Side-chain replacements in a nanobody against an XRE family regulator

The target is an XRE family transcriptional regulator from Eubacteriales.

Target sequence: MKRRINNKRMFELMKKHCRGNYNLFGRELGVDPAHLYRFLNTGVGGGKKMLLALMKYCERHNLNFSYYLESD

Starting nanobody, numbered sequentially along the chain: QVQLVESGGGLVQAGGSLRLSCAASGFTSSSNYMAWFRRAPGKEREFVAAIERSGGSTFYTDSVKGRFTISRDHAKNTVSLQMNSLRPEDTAVYYCAAYDDDDDPAVFFAYWGQGTRVTVSA

The predicted pose of the binder on its target:
């Protein structure tokens, strides 16, 4: 069983919260904006740093982290 | 091979408490986080809580904050979930999961237990 970040839902989060601004969302997450761009647009490069950043972000903003994971 | 075994599930009335434990065997130093997920009937597994093994940082889904506490025991390589003020909507099979550093960076939860059932009656 494998669970991955749903990069499209995370992209919509950036659009809603950060006006689609990768630099702003990267600062909010604590991740490199270039790596964020690659992940959100291709699904490549999402790793444990991205997972941790998203978990922290969701906790801080009272968002449902499970919504941002792909289904089984 | 890492194996995870959950225990501590059962039947409890609303307002009650349970403590779940997850024992890991087959030790791998590549595991950075241990987590609890749950699955209610007819639903997908949802994240409950996680604990960072090296730094001890904890993370919780909003619906359990203030009621559930995740903790670890490095000496026994176990993680526990103290569940207080239980509600009927907490009824689910609870799964322990672990993250593996050496796996595909797009795959986070490589190791899963068989689950322990928690039923909270009104």
């Amino acid at each position: 069983m494998k669970r991955r970040i749903n990069n499209k839902r995370m992209f919509e989060l950036m659009k809603k919260h950060c006006r689609g601004n990768y630099n702003l969302f990267g600062r909010e997450l604590g991740v490199d904006p270039a790596h964020l761009y690659r992940f959100l647009n291709t699904g490549v490069g999402g790793g444990k740093k991205m997972l941790l950043a998203l978990m922290k972000y969701c906790e801080r903003h009272n968002l449902n982290f499970s919504y941002y994971l792909e289904s089984d | 091979q890492v194996q995870l075994v959950e225990s501590g599930g059962g039947l409890v009335q609303a307002g009650g408490s349970l403590r779940l434990s997850c024992a890991a065997s087959g030790f791998t130093s590549s595991s950075n986080y241990m987590a609890w997920f749950r699955r209610a009937p007819g639903k997908e597994r949802e994240f409950v809580a996680a604990i960072e093994r090296s730094g001890g940082s904890t993370f919780y889904t909003d619906s359990v904050k203030g009621r559930f506490t995740i903790s670890r025991d490095h000496a026994k390589n176990t993680v526990s979930l103290q569940m207080n003020s239980l509600r009927p909507e907490d009824t689910a099979v609870y799964y322990c999961a672990a993250y593996d550093d050496d796996d595909d960076p797009a795959v986070f939860f490589a190791y899963w237990g068989q689950g322990t059932r928690v039923t909270v009656s009104a």

Every structure and binding outcome here is a computer prediction, with nothing measured.

We begin with Pro105Asp in the binder's CDR3, which is computed to be unfavorable against the starting design, our baseline. Pro105 shares a main-chain hydrogen bond with target Gly47, whereas the aspartate variant cannot be placed reliably on the target. Proline restricts the backbone, so it may hold the loop in shape for that bond.

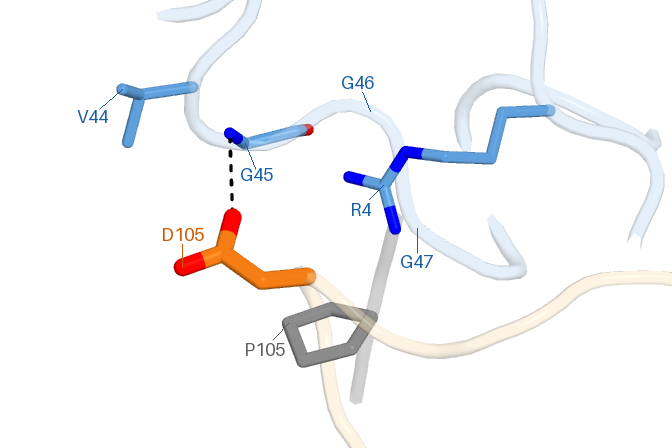
Pro105Asp is shown near target Arg4 and Val44 through Gly47, with the old side chain gray, the new one orange and target residues blue. Each close-up shows one of several predicted models, with close polar atoms joined by dashes; a bond that most other predictions lack is treated as absent in the text.

In CDR2, Phe59Asp is also computed to be unfavorable. Phe59 lies against Leu52, Met55 and Lys56 on a target helix, and with aspartate the binding geometry becomes uncertain. A short, charged side chain is probably a poor cover for this largely nonpolar patch.

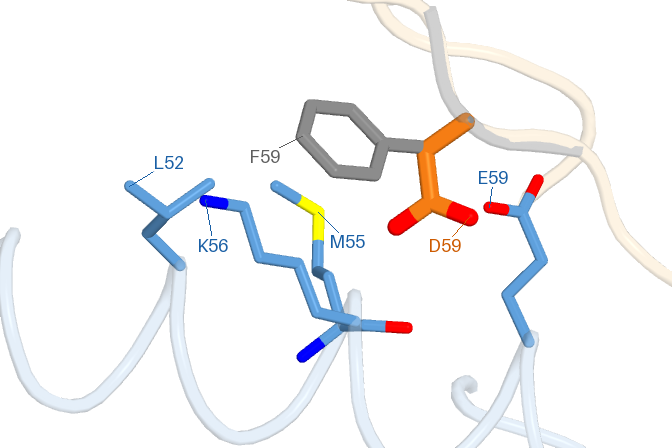
Phe59Asp is overlaid on the baseline pose beside target Leu52, Met55, Lys56 and Glu59.

Back in CDR3, Phe108Tyr comes out unfavorable in the calculation. Phe108 pairs its backbone with that of target Arg3 and nestles among Arg4, Ile5, Gly47 and Leu51. The variant has no dependable pose, so we can only infer that the added hydroxyl is awkward to accommodate.

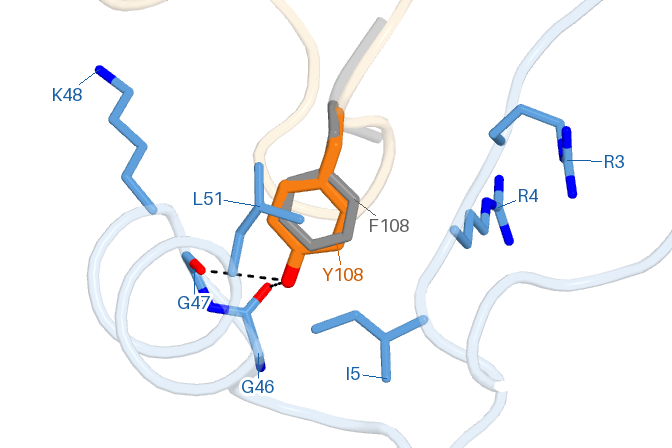
Phe108Tyr appears among target Arg3, Arg4, Ile5, Gly47 and Leu51.

At the same position, Phe108Ser is computed to be unfavorable. Serine removes the ring that reaches target Ile5 and Leu51, and no trustworthy arrangement of the complex emerges. It is probably too small to fill the site.

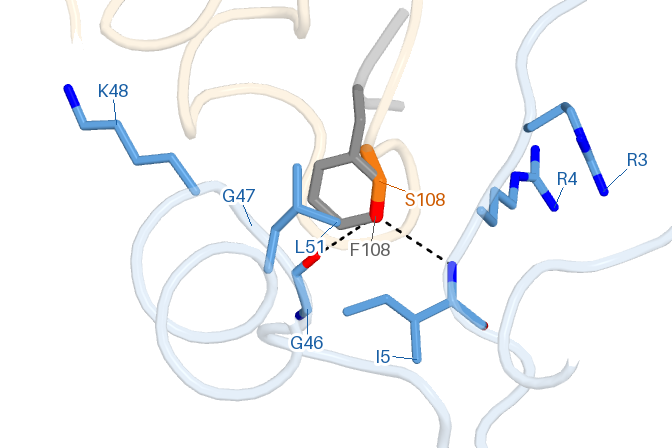
Phe108Ser is drawn with target Arg3, Arg4, Ile5, Gly47 and Leu51.

One residue along, the computed effect of Phe109Tyr is unfavorable. Phe109 rests against target Arg3, while the tyrosine's contacts cannot be assigned with confidence. The only chemical difference is a hydroxyl, which suggests that the ring's tip is better left nonpolar.

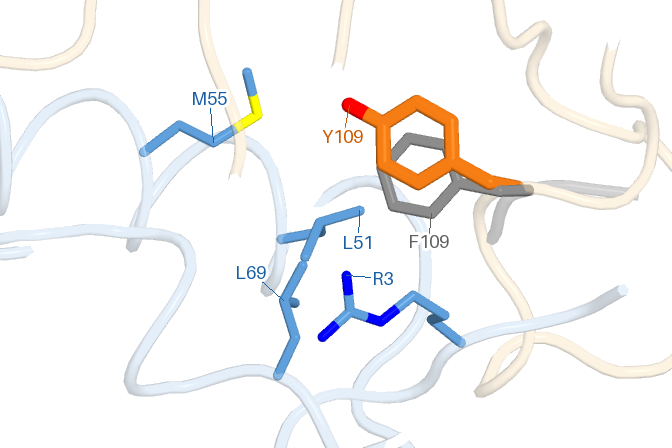
Phe109Tyr is seen with target Arg3, Leu51, Met55 and Leu69.

Turning to CDR1, Tyr33Ser is computed to be unfavorable. Tyr33 leans on target Leu52, and the serine variant finds no convincing placement. A small polar group presumably offers too little surface to this hydrophobic part of the helix.

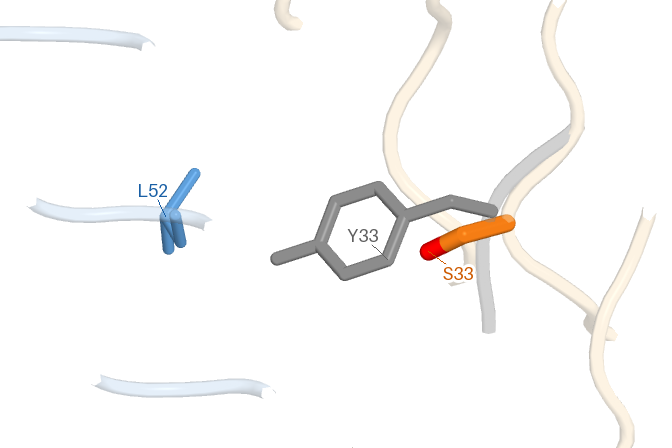
Tyr33Ser is superimposed on the baseline pose next to target Leu52.

The CDR3 replacement Ala106Gln gives an unfavorable prediction. Ala106 only grazes target Arg3 and Arg4, and the glutamine variant's pose is uncertain. Such slight contacts do not explain the result.

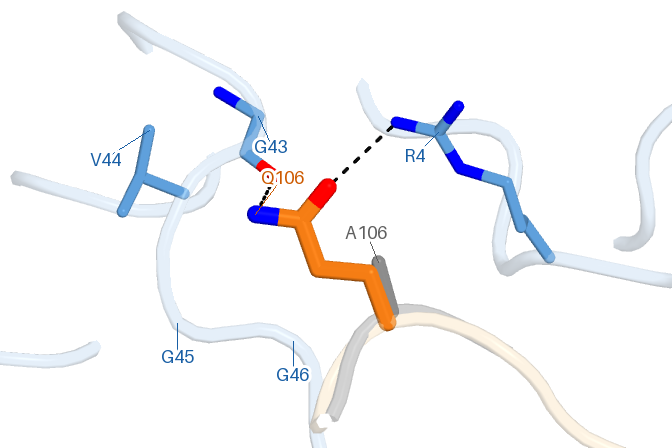
Ala106Gln is shown with target Arg4 and Gly43 through Gly46.

Phe109Met is computed to be unfavorable as well. The ring that meets target Arg3 gives way to a flexible chain, and the complex is no longer well defined. Since methionine is also nonpolar, the ring's shape or rigidity seems to matter.

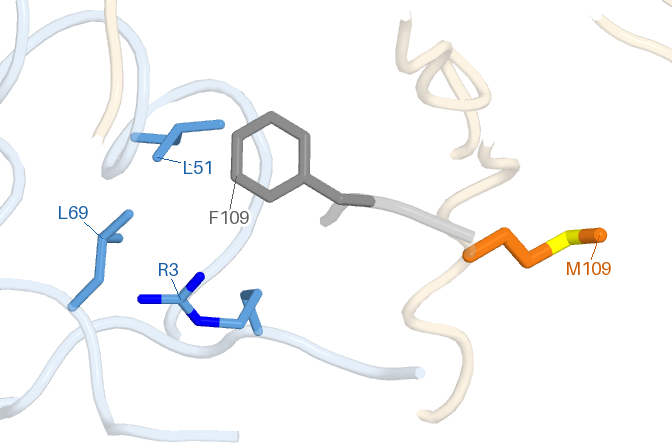
Phe109Met is laid over the baseline pose with target Arg3, Leu51 and Leu69.

For Phe109Glu, the computed outcome is unfavorable. Glutamate could in principle pair with target Arg3, the residue Phe109 touches, but no reliable structure supports such a salt bridge. An opposite charge apparently cannot stand in for the ring.

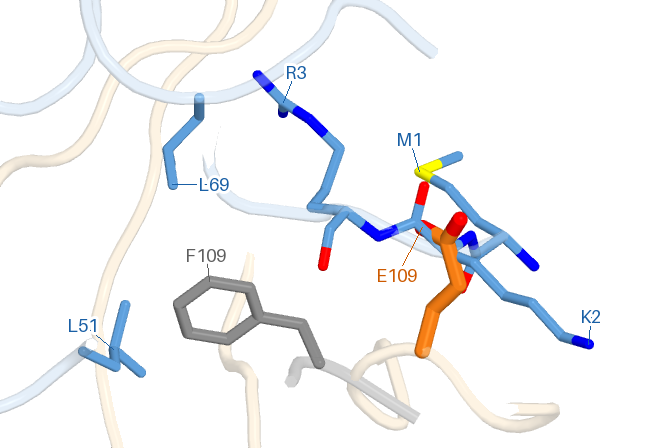
Phe109Glu is overlaid on the baseline pose near target Met1, Lys2, Arg3, Leu51 and Leu69.

The shorter acid, in Phe109Asp, is likewise computed to be unfavorable. Again the ring beside target Arg3 is gone and the variant's placement is doubtful. Both acids may be costly to withdraw from water here.

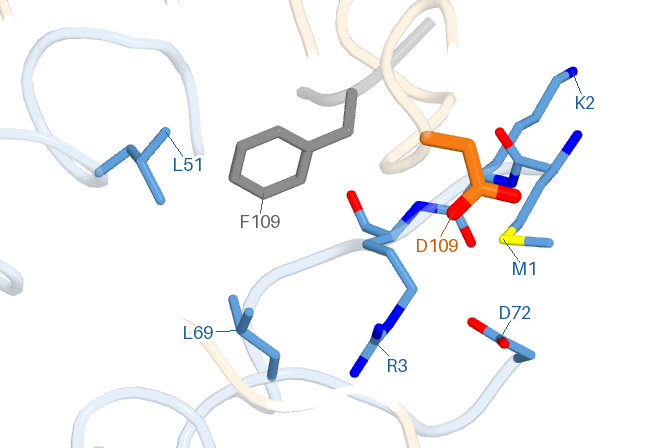
Phe109Asp is set on the baseline pose with target Arg3, Leu51, Leu69 and Asp72.

Returning to CDR2, Phe59Glu is computed to be unfavorable. It gives up the ring's packing on target Leu52, Met55 and Lys56 and yields no credible pose. Extra length does not rescue an acid, perhaps because the patch is nonpolar and the target's own Glu59 lies nearby.

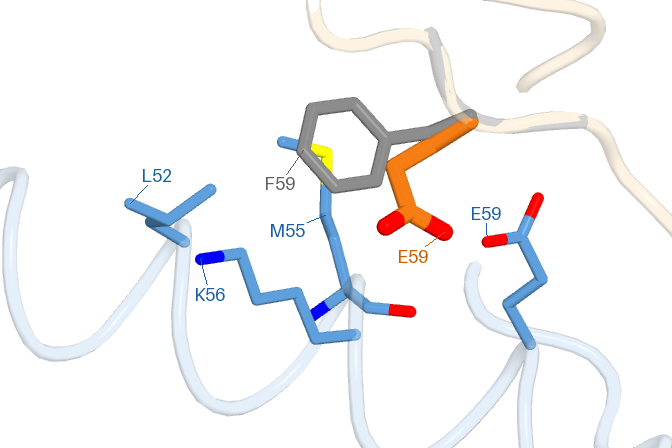
Phe59Glu is superimposed on the baseline pose beside target Leu52, Met55, Lys56 and Glu59.

In CDR3, Phe108His is computed to be favorable and becomes the baseline. Histidine keeps the main-chain bond to target Arg3 and the packing against Arg4, Ile5, Gly47 and Leu51, and adds hydrogen bonds to the backbone of Ile5 and Gly47. Nearby, binder Phe109 gains a main-chain bond with target Arg3, and binder Trp112 now touches that arginine. A compact ring with polar nitrogens plausibly suits a site lined by both nonpolar side chains and exposed backbone.

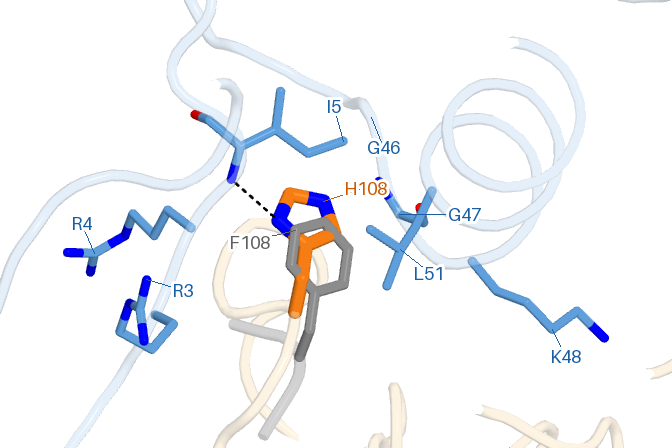
Phe108His appears among target Arg3, Arg4, Ile5, Gly47 and Leu51.

With His108 in place, Pro105Asp is computed to be strongly unfavorable. The baseline proline still bonds through its backbone to target Gly47, and the variant again lacks a dependable pose. Seeing this in two backgrounds supports the idea that proline shapes the loop, although the added charge could also be responsible.

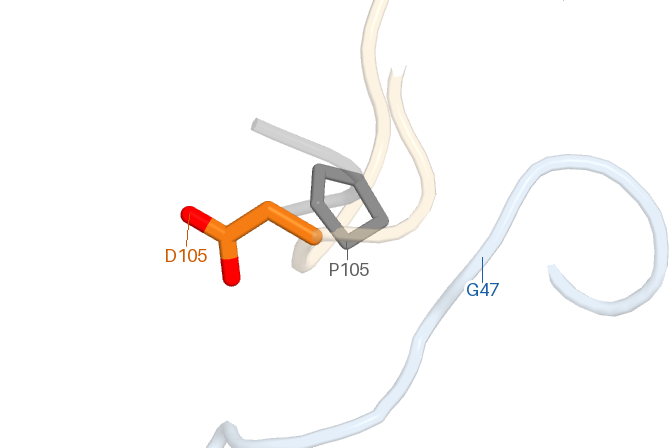
Pro105Asp is shown beside target Gly47.

In CDR1, the computed effect of Asn32Tyr is strongly unfavorable. Asn32 merely brushes target Lys48, and the tyrosine variant cannot be positioned with confidence. Crowding by the larger ring is possible, but the contacts do not account for so large a loss.

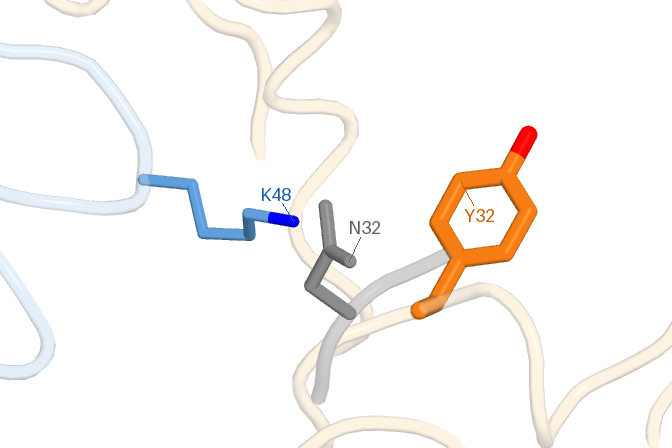
Asn32Tyr is overlaid on the baseline pose near target Lys48.

His108Gln is computed to be unfavorable by a wide margin. His108 both packs into its site and hydrogen bonds to the backbone of target Ile5 and Gly47, whereas glutamine leaves the complex poorly defined. Glutamine can offer similar hydrogen bonds, so the flat, rigid ring is probably needed too.

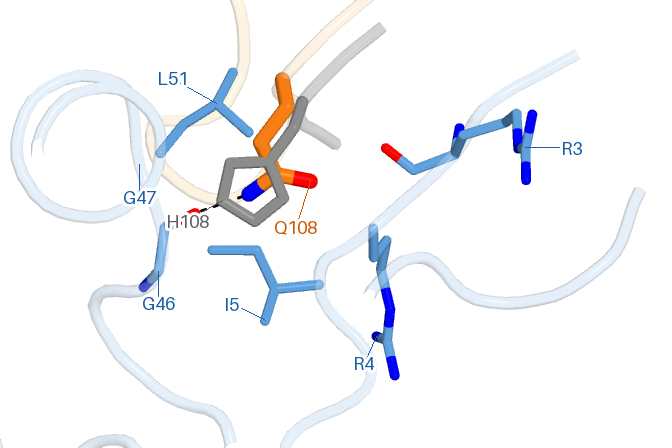
His108Gln is drawn with target Arg3, Arg4, Ile5, Gly47 and Leu51.

Tyr33Ile, in CDR1, is computed to be strongly favorable and joins His108 in the baseline. In the preceding baseline, Tyr33 contacts target Leu51 and Met55. Isoleucine keeps both and also reaches Lys48 and Leu52. Elsewhere, binder Tyr99 gains packing against target Leu51, while binder His108 loses its packing on target Gly47. A branched aliphatic side chain probably fits this helix face more snugly than a long ring, while supplying the nonpolar surface that serine lacks.

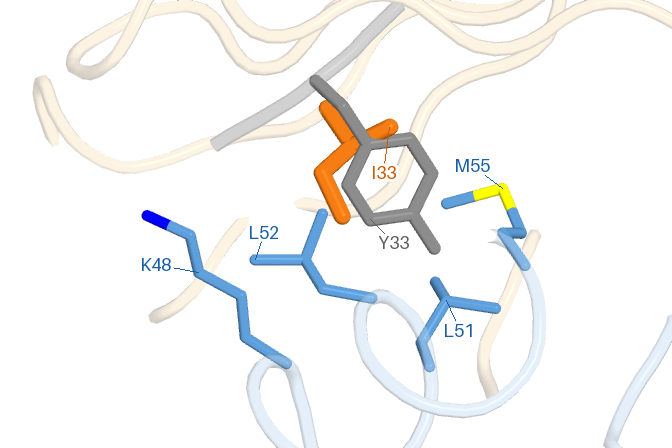
Tyr33Ile is seen with target Lys48, Leu51, Leu52 and Met55.

On this baseline, His108Tyr is computed to be unfavorable. Tyrosine retains the main-chain bond to target Arg3 and the packing on Arg4, Ile5 and Leu51. It also touches Gly47 and hydrogen bonds to that residue's backbone in place of Ile5's. Binder Lys65 gains a hydrogen bond to target Asn62, but binder Phe109 loses its main-chain bond to target Arg3. The longer ring may nudge CDR3 out of its preferred alignment.

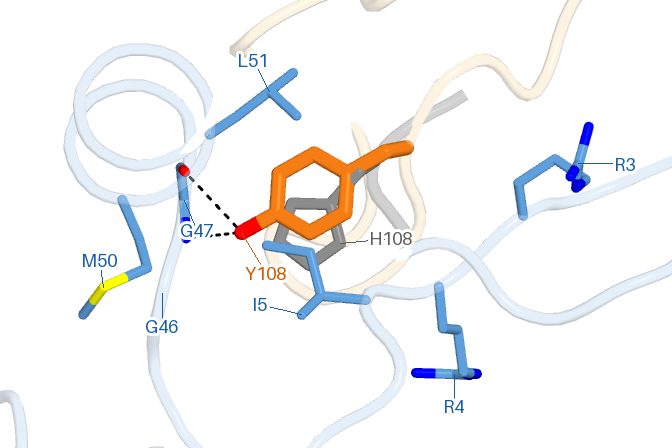
His108Tyr appears with target Arg3, Arg4, Ile5, Gly47, Met50 and Leu51.

Next door, Phe109Tyr is computed to be strongly unfavorable. Phe109 now sits against target Leu51 and Phe65. Tyrosine keeps Leu51 and the main-chain bond to target Arg3 but loses Phe65, and the backbone of binder Ala106 loses its hydrogen bond to target Arg4. The hydroxyl likely sits poorly in these hydrophobic surroundings and disturbs the neighboring loop.

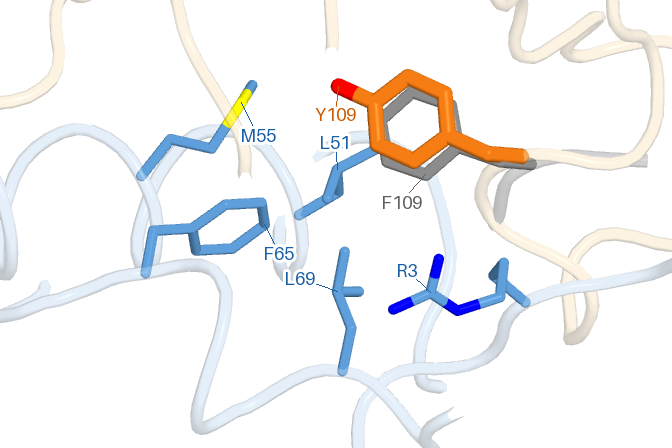
Phe109Tyr is shown with target Arg3, Leu51, Met55, Phe65 and Leu69.

In CDR2, Phe59Ile is computed to be roughly neutral, and the baseline keeps phenylalanine. Isoleucine holds on to target Met55 and Lys56 and trades Leu52 for Glu59, while binder Ser57 gains a hydrogen bond to target Lys56. Taken with the two acids, this suggests that the position needs nonpolar bulk but not necessarily a ring.

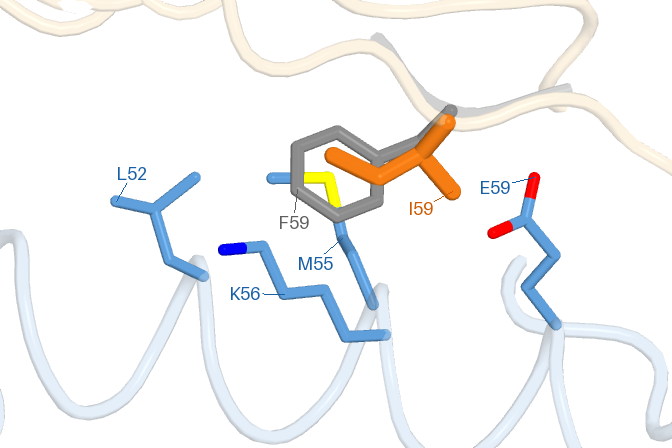
Phe59Ile is drawn beside target Leu52, Met55, Lys56 and Glu59.

The best design overall is therefore Tyr33Ile/Phe108His, which is computed to be far more favorable than the start and has a confidently modelled interface.

Its sequence: QVQLVESGGGLVQAGGSLRLSCAASGFTSSSNIMAWFRRAPGKEREFVAAIERSGGSTFYTDSVKGRFTISRDHAKNTVSLQMNSLRPEDTAVYYCAAYDDDDDPAVHFAYWGQGTRVTVSA

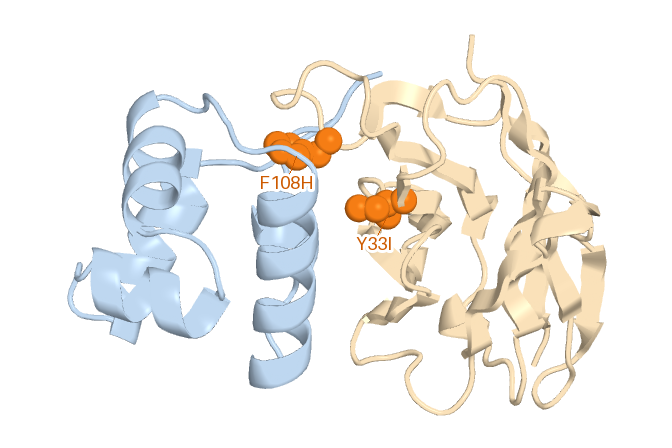
The whole final complex shows the target in pale blue and the binder in pale orange, with the Tyr33Ile/Phe108His side chains as orange spheres.

So what does this target want from a binder? Along the target helix bearing Leu51, Leu52 and Met55, the predictions favor nonpolar cover, with isoleucine at binder position 33 and phenylalanine or isoleucine at 59. Beside that patch, target Lys48 receives a hydrogen bond from binder Ser31 and a salt bridge from binder Glu52. The binder's framework contributes too, with Phe37, Phe47 and Trp112 meeting target Leu69, Phe65 and Met1 respectively, although no variant tests these supporting contacts.

Against the target's N-terminal stretch, the predictions favor a CDR3 that pairs its backbone with target Arg3. That loop does best with proline at 105, histidine at 108 to combine a compact ring with hydrogen bonding, and phenylalanine at 109 to meet target Leu51 and Phe65.

In the binder, the predictions argue against acids at 59, 105 or 109, serine at 33 or 108, and the bulkier Asn32Tyr and Ala106Gln replacements. At 108 and 109 they disfavor both flexible chains and tyrosine, so each of these neighbors appears to need its own kind of ring, small and polar at 108 and wholly nonpolar at 109.